# Mutations in a nanobody modelled against a Bacillales thioesterase

Target, a thioesterase from Bacillales: MFTKQINVRFSECDGLGHVNNTTYYVYMEEARVDLFSLFIPTLDLNEWNLIVASTRCDYLRQVTFAETITVYTWLSRIGSSSMMIEHALQNADGLWVARGQAVMISYDYKDQQATPITADVREILSKHMSAPDGVPDIR

Starting nanobody, numbered sequentially rather than by an antibody scheme: EVQLVESGGGLVQPGRSLTLSCAASGFTVGTRLLGWYRQAPGKQRELVAAIFRERIYYADSVKGRFTISRDNAKNSIYLQMNSLRPEDTALYYCAAAPLSPGKNFYWGQGTQVTVSS

Predicted starting complex, target first:
Amino acid sequence: MFTKQINVRFSECDGLGHVNNTTYYVYMEEARVDLFSLFIPTLDLNEWNLIVASTRCDYLRQVTFAETITVYTWLSRIGSSSMMIEHALQNADGLWVARGQAVMISYDYKDQQATPITADVREILSKHMSAPDGVPDIR
Amino acid sequence: EVQLVESGGGLVQPGRSLTLSCAASGFTVGTRLLGWYRQAPGKQRELVAAIFRERIYYADSVKGRFTISRDNAKNSIYLQMNSLRPEDTALYYCAAAPLSPGKNFYWGQGTQVTVSS
């Protein structure tokens, strides 16, 4: 499981004072950066080998400016070339404010096809399959 | 709105040192995979050094001579290049990964390093 702390900025809120629905996807994107770096052991961008197939977010509670949000990220499934990434967003009071998912695929951009997740990468990813306690169900 | 601006290139003699700087805007350098790349005439752009969190990688050709570092307060990364050789002559670029796979990488304009006797 990965964790990332985000401080909500004024510019991320709409005219009602709440975080825009699209901004939750940005928070989840930022939380996935640690994960995708595991697929590139040399950190070389020329070896880029991932694509996002889908993302989703369920909005549970409104979030306002100056709140601190913790994003929890873990894997619920590791396939031969795909993985299901889970997100849960929690406020400072311990309440769940959003629940998300993303499907990522190990991908060869040159040949435009899925590639196997290597054994070394699979071993590392398997260490991040534990969810935080009390995570709400995806809808 | 992501921008990367390199500086510090120049003409130097073999064996000398240079420090390259890359100032980032539109994101916090501590949150992204960043690296230095170089392209010599007629060659492919190649990784020189990369940094993400506590992870650092160096190309074999520069290991022991070059050092990448990050300064979060200045939102910048640096490349200290020691014991420069003529084969280090290239246009040096700063680059950052996007937040999401499938989006464009971010590249600076490049800074020229020329090592010549």

All structures and effects are computational predictions, and none is confirmed by experiment.

1. Binder Tyr57 to Lys (CDR2) is paired with Pro101 to Ser (CDR3). Tyr57 rests on target Thr42, and Pro101 on target Trp48, Leu50, Ile51 and Val52. The variant is predicted to improve binding and becomes the parent for further mutations. Lys57 lies against target Leu43, while Ser101 only grazes the surface. These sparser contacts do not explain the gain.

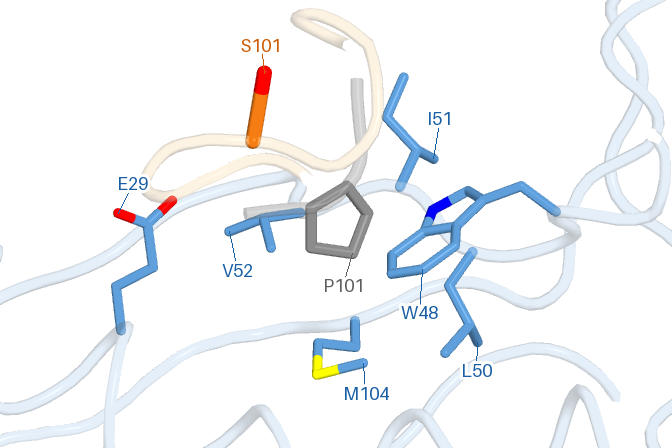
Pro101 to Ser near target Trp48, Ile51 and Val52, with the old side chain gray, the new one orange and the target blue. The close-ups each come from a single predicted structure, whose polar contacts are dashed; a bond that most other predictions lack is treated as absent in the text.

2. Phe52 to Met and Arg55 to Tyr alter CDR2. Phe52 contacts target Val33, Ser37 and Leu43, and Arg55 hydrogen-bonds to the target Pro41 backbone. The modelled interface deteriorates, so the parent stays. Both new residues reach target Glu30 and Val33 in a shifted pose. Binder Leu33 loses target Leu43 and Leu45, a plausible cost in hydrophobic burial.

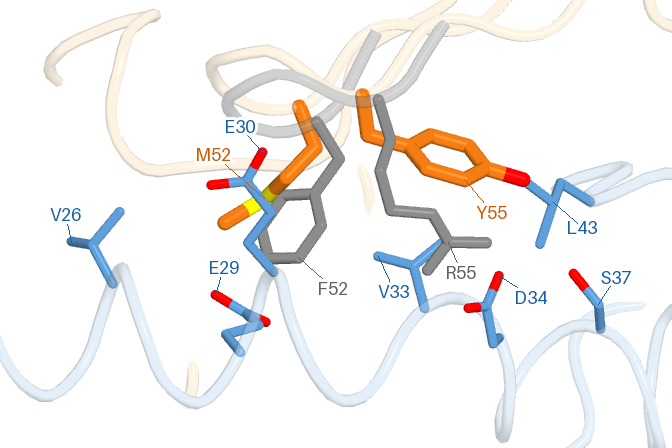
Phe52 to Met and Arg55 to Tyr near target Glu30, Val33 and Leu43, with the parent overlaid on the new pose.

3. Ala97 to Ile and Phe105 to Ile replace CDR3 residues that touch target Trp48. Predicted binding is essentially unchanged, and neither is kept. Both isoleucines add target Leu45, and Ile97 also reaches target Phe36. The added packing may offset the loss of an aromatic ring.

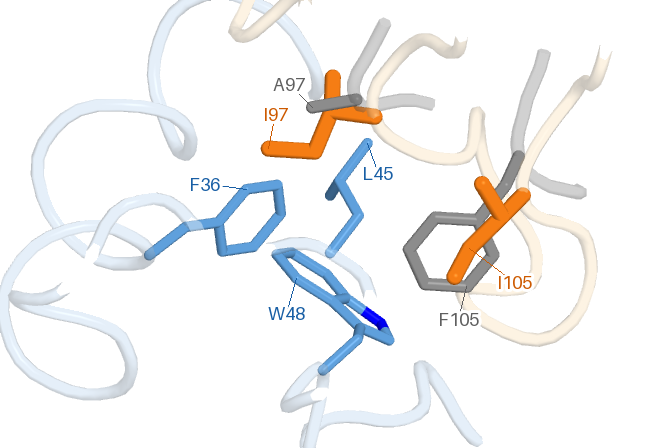
Ala97 to Ile and Phe105 to Ile beside target Phe36, Leu45 and Trp48.

4. Gly102 to Ser and Lys103 to Ala lie in CDR3, where the glycine backbone hydrogen-bonds to target Tyr109 and the lysine brushes it. The modelled complex is about as stable, and the parent stays. Ser102 has no steady contact, but Ala103 settles against Tyr109, perhaps compensating.

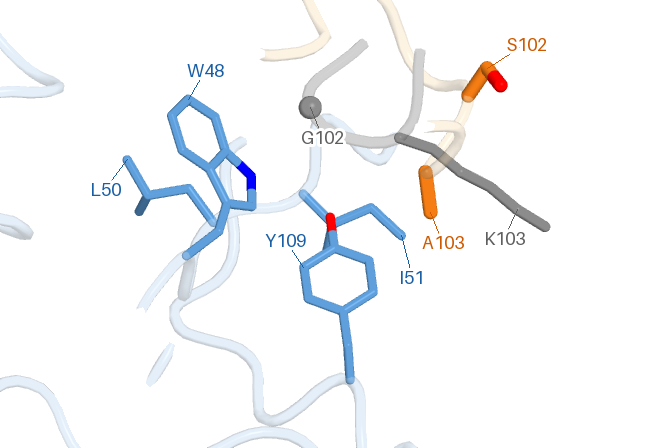
Gly102 to Ser and Lys103 to Ala near target Trp48 and Tyr109.

5. Phe52 to Leu (CDR2) accompanies Ala97 to Leu (CDR3). Phe52 touches target Val33, Ser37 and Leu43, and Ala97 touches target Trp48. The pair is predicted to stabilize the complex and is carried forward. Leu52 retains Val33 and Leu43, while Leu97 spans target Leu45 and Trp48, probably covering that nonpolar patch better than alanine.

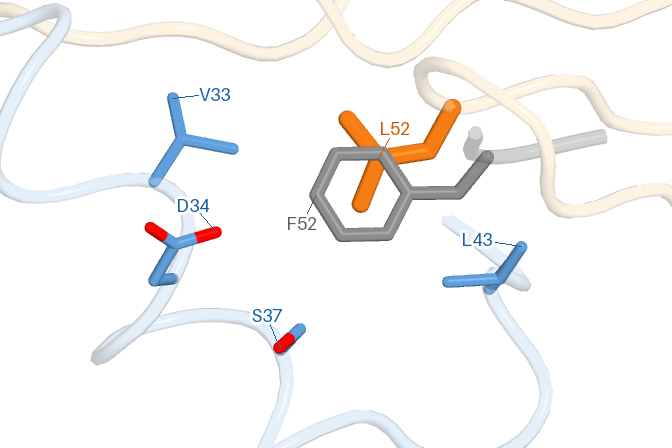
Phe52 to Leu among target Val33, Ser37 and Leu43.

6. Thr31 to Leu (CDR1) joins Arg53 to Gly (CDR2). Thr31 contacts target Glu30, while Arg53 forms a salt bridge with target Asp34 close to target Lys4. The variant is expected to be a much stronger binder and becomes the parent. The Leu31 backbone hydrogen-bonds to Glu30, and binder Tyr37 gains a hydrogen bond to target Asp44. Gly53 makes little contact, but removing a positive charge beside Lys4 may outweigh the lost bridge.

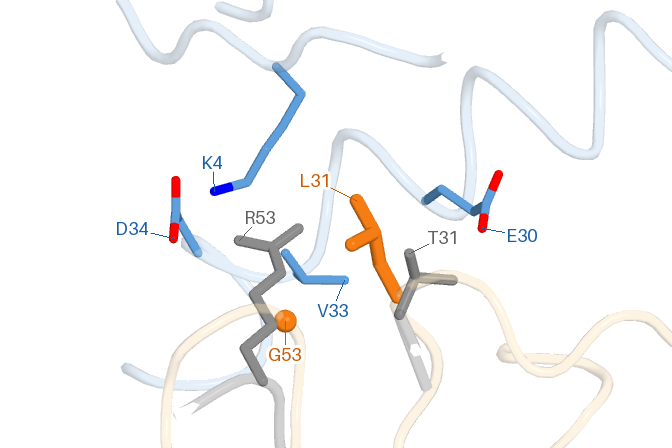
Thr31 to Leu and Arg53 to Gly near target Lys4, Glu30 and Asp34.

7. Gly53 to Arg (CDR2) comes with Leu97 to Val (CDR3). Gly53 skims target Val33, and Leu97 covers target Leu45 and Trp48. The modelled interface deteriorates sharply, and the variant is dropped. Val97 keeps both partners, while Arg53 again bridges to target Asp34 beside target Lys4. Renewed repulsion is a likely cause, although the shorter valine may contribute.

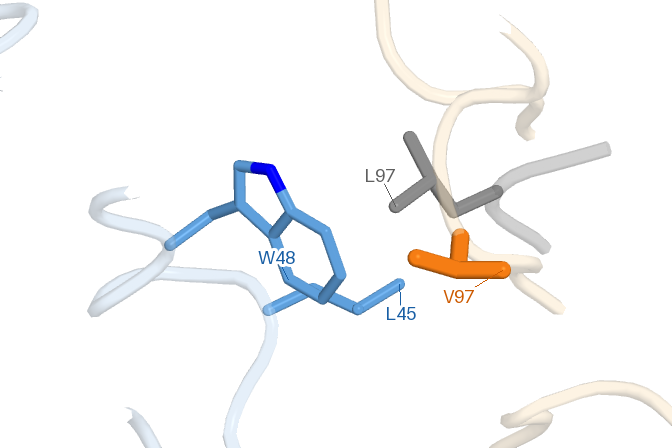
Leu97 to Val against target Leu45 and Trp48.

8. Thr28 to Asp (CDR1) is combined with Ser100 to Gly (CDR3). Thr28 touches target Arg9, and Ser100 hydrogen-bonds to target Glu29 and contacts target Phe36. The pair is predicted to impair binding greatly and is discarded. Asp28 gains a salt bridge with Arg9, but Gly100 keeps only a backbone bond to Glu29. Lost side-chain contacts and a looser loop may outweigh the new charge pair.

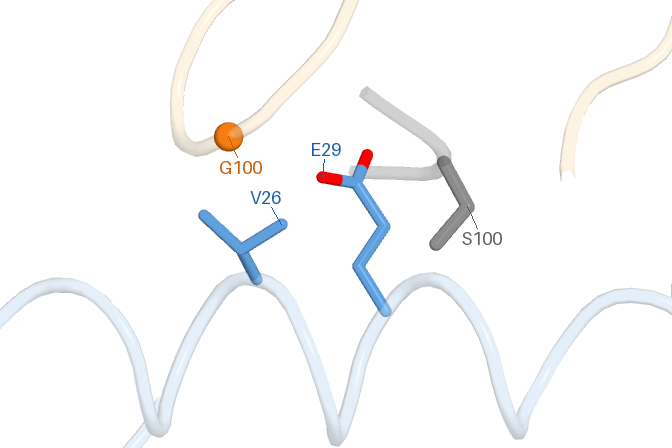
Ser100 to Gly near target Val26 and Glu29, with the parent overlaid on the new pose.

9. Leu31 to Val (CDR1) and Arg55 to Val (CDR2) face a target helix. The Leu31 backbone bonds to target Glu30, and Arg55 now bonds to target Asp34 and Ser37. A much weaker binder is expected, so the parent stands. Val31 scarcely reaches Glu30, and Val55 leans on target Leu43. The missing polar bonds probably account for the decline.

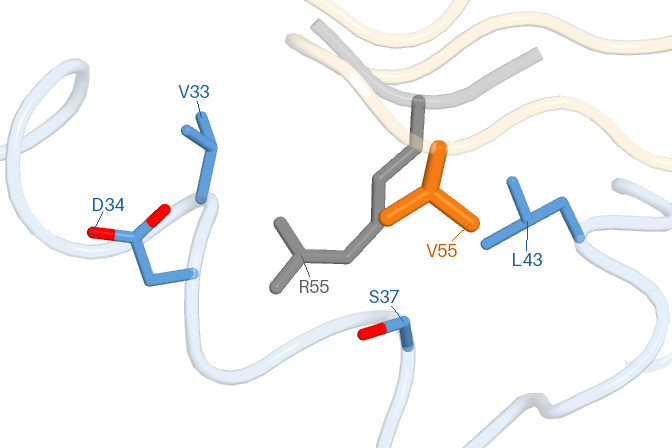
Arg55 to Val near target Asp34, Ser37 and Leu43.

10. Gly30 to Ser (CDR1) accompanies Leu97 to Ala (CDR3). Gly30 grazes target Arg9 and Glu30, and Leu97 contacts target Leu45 and Trp48. The mutations are predicted to destabilize the complex and are dropped. Ser30 merely brushes target Val33, and Ala97 loses Leu45, suggesting that a methyl group is too short here.

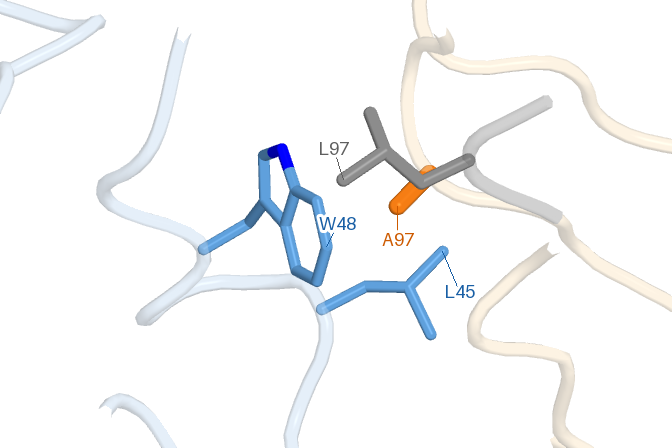
Leu97 to Ala beside target Leu45 and Trp48, with the parent overlaid on the new pose.

11. Arg55 to His (CDR2) is paired with Ser100 to Phe (CDR3). Arg55 bonds to target Asp34 and Ser37, and Ser100 to target Glu29. The modelled interface improves, making this the parent. His55 hydrogen-bonds to both of the arginine's partners, and Phe100 nestles among target Glu29, Val33, Phe36 and Trp48. Binder Ser101 and Gly102 gain backbone hydrogen bonds to target Val52 and Trp48, respectively. The ring plausibly buries nonpolar surface and steadies the loop.

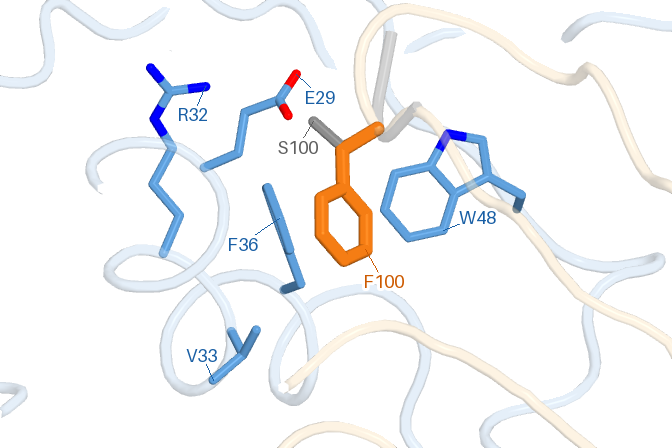
Ser100 to Phe among target Glu29, Val33, Phe36 and Trp48.

12. Leu33 to Trp (CDR1) joins Phe105 to Met (CDR3). Both old residues touch target Leu45, and Leu33 also meets target Leu43 and Trp48. The pair is predicted to destabilize the complex severely and is rejected. No reliable binding pose emerges, so crowding by the bulky tryptophan is only a conjecture.

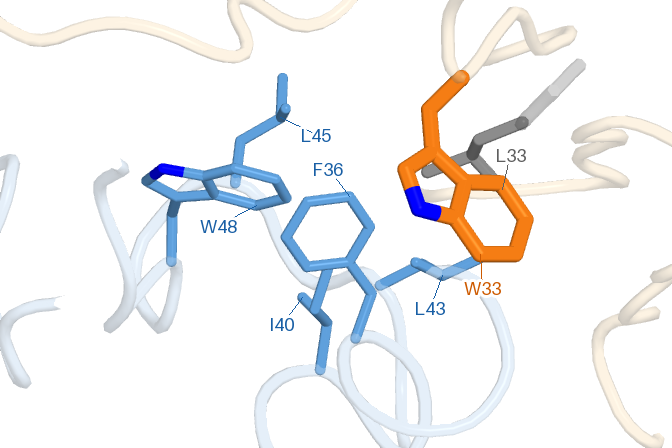
Leu33 to Trp near target Leu43, Leu45 and Trp48.

13. Ile51 to Phe (CDR2) comes with Phe100 to Glu (CDR3). Ile51 skims target Leu43, while Phe100 contacts target Glu29, Val33, Phe36 and Trp48. The variant is expected to be a far weaker binder and is not kept. It cannot be placed on the target with confidence. A carboxylate would probably suit neither Glu29 nor its nonpolar neighbours, although Phe51 could also disturb CDR2.

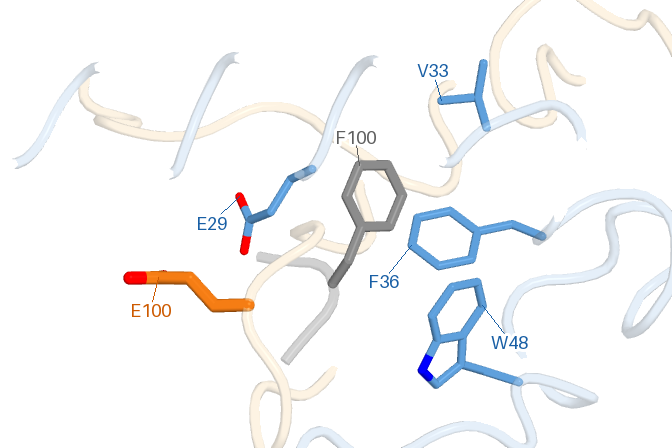
Phe100 to Glu near target Glu29, Phe36 and Trp48, with the variant overlaid on the parent's pose.

14. Gly30 to Ser (CDR1) is combined with Phe100 to Ser (CDR3). Gly30 lightly touches target Arg9 and Glu30, and Phe100 sits among target Glu29, Val33, Phe36 and Trp48. The mutations are predicted to impair binding, and the parent remains. Ser30 makes little contact, while Ser100 regains hydrogen bonds to Glu29 but loses Val33. Aromatic packing appears more valuable here, though Ser30 may share the cost.

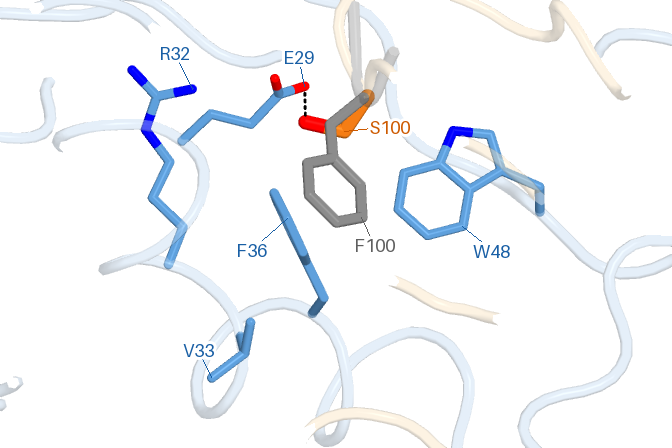
Phe100 to Ser among target Glu29, Val33, Phe36 and Trp48.

15. Leu31 to Gly (CDR1) accompanies Leu97 to Ile (CDR3). Leu31 contacts target Lys4 and Glu30, and Leu97 contacts target Leu45 and Trp48. The modelled interface deteriorates, and neither is retained. Ile97 keeps both partners, whereas Gly31 makes only glancing contacts without the backbone bond to Glu30, which may loosen CDR1.

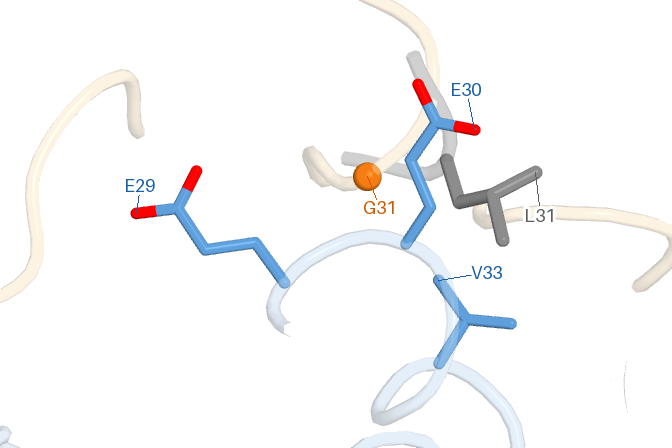
Leu31 to Gly near target Glu29, Glu30 and Val33, with the parent overlaid on the new pose.

16. Ala95 to Trp and Leu97 to Met alter CDR3. Ala95 just reaches target Leu45, and Leu97 lies across target Leu45 and Trp48. A weaker binder is expected, and the parent is kept. Trp95 presses on Leu45, but Met97 loses it, and binder Gly102 loses its bond to Trp48. The added bulk may displace the loop.

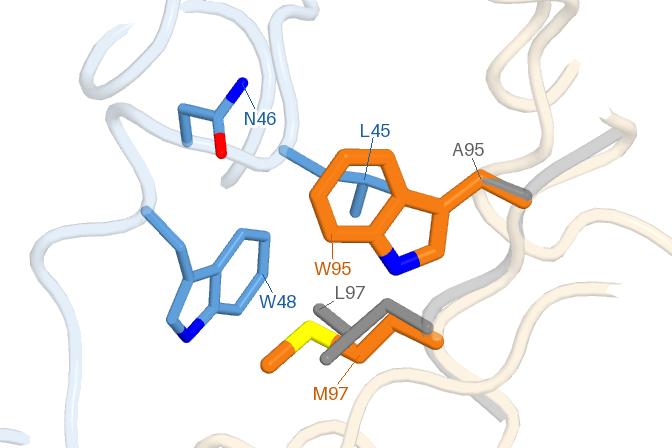
Ala95 to Trp and Leu97 to Met beside target Leu45, Asn46 and Trp48.

Variant 11 is the best overall, with a confidently modelled interface and much stronger predicted binding than the start. It carries Thr31 to Leu, Phe52 to Leu, Arg53 to Gly, Arg55 to His, Tyr57 to Lys, Ala97 to Leu, Ser100 to Phe and Pro101 to Ser.

Final sequence: EVQLVESGGGLVQPGRSLTLSCAASGFTVGLRLLGWYRQAPGKQRELVAAILGEHIKYADSVKGRFTISRDNAKNSIYLQMNSLRPEDTALYYCAALPLFSGKNFYWGQGTQVTVSS

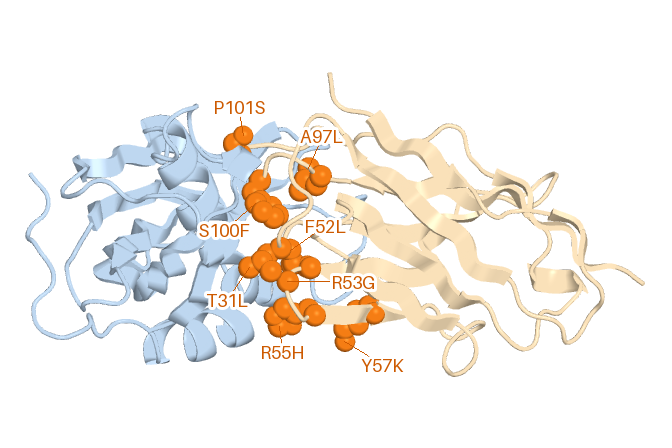
The final complex, with the target pale blue, the binder pale orange and mutated side chains as orange spheres.

Because mutations come in pairs, preferences at single positions are inferred. The predictions favor hydrophobic coverage of target Val33, Phe36, Leu43, Leu45 and Trp48, supplied by leucines at binder positions 33, 52 and 97 and phenylalanines at 100 and 105. Around this core they favor hydrogen bonds: from the binder's Leu31 backbone to target Glu30, from binder His55 to target Asp34 and Ser37, from framework Tyr37 to target Asp44, and from the CDR3 backbone to target Trp48 and Val52.

At binder position 53, near target Lys4, the predictions prefer glycine to a positive side chain. They also argue against shrinking binder residues 31, 97 or 100, placing tryptophan at 33 or 95, and putting an acid at 100 beside target Glu29.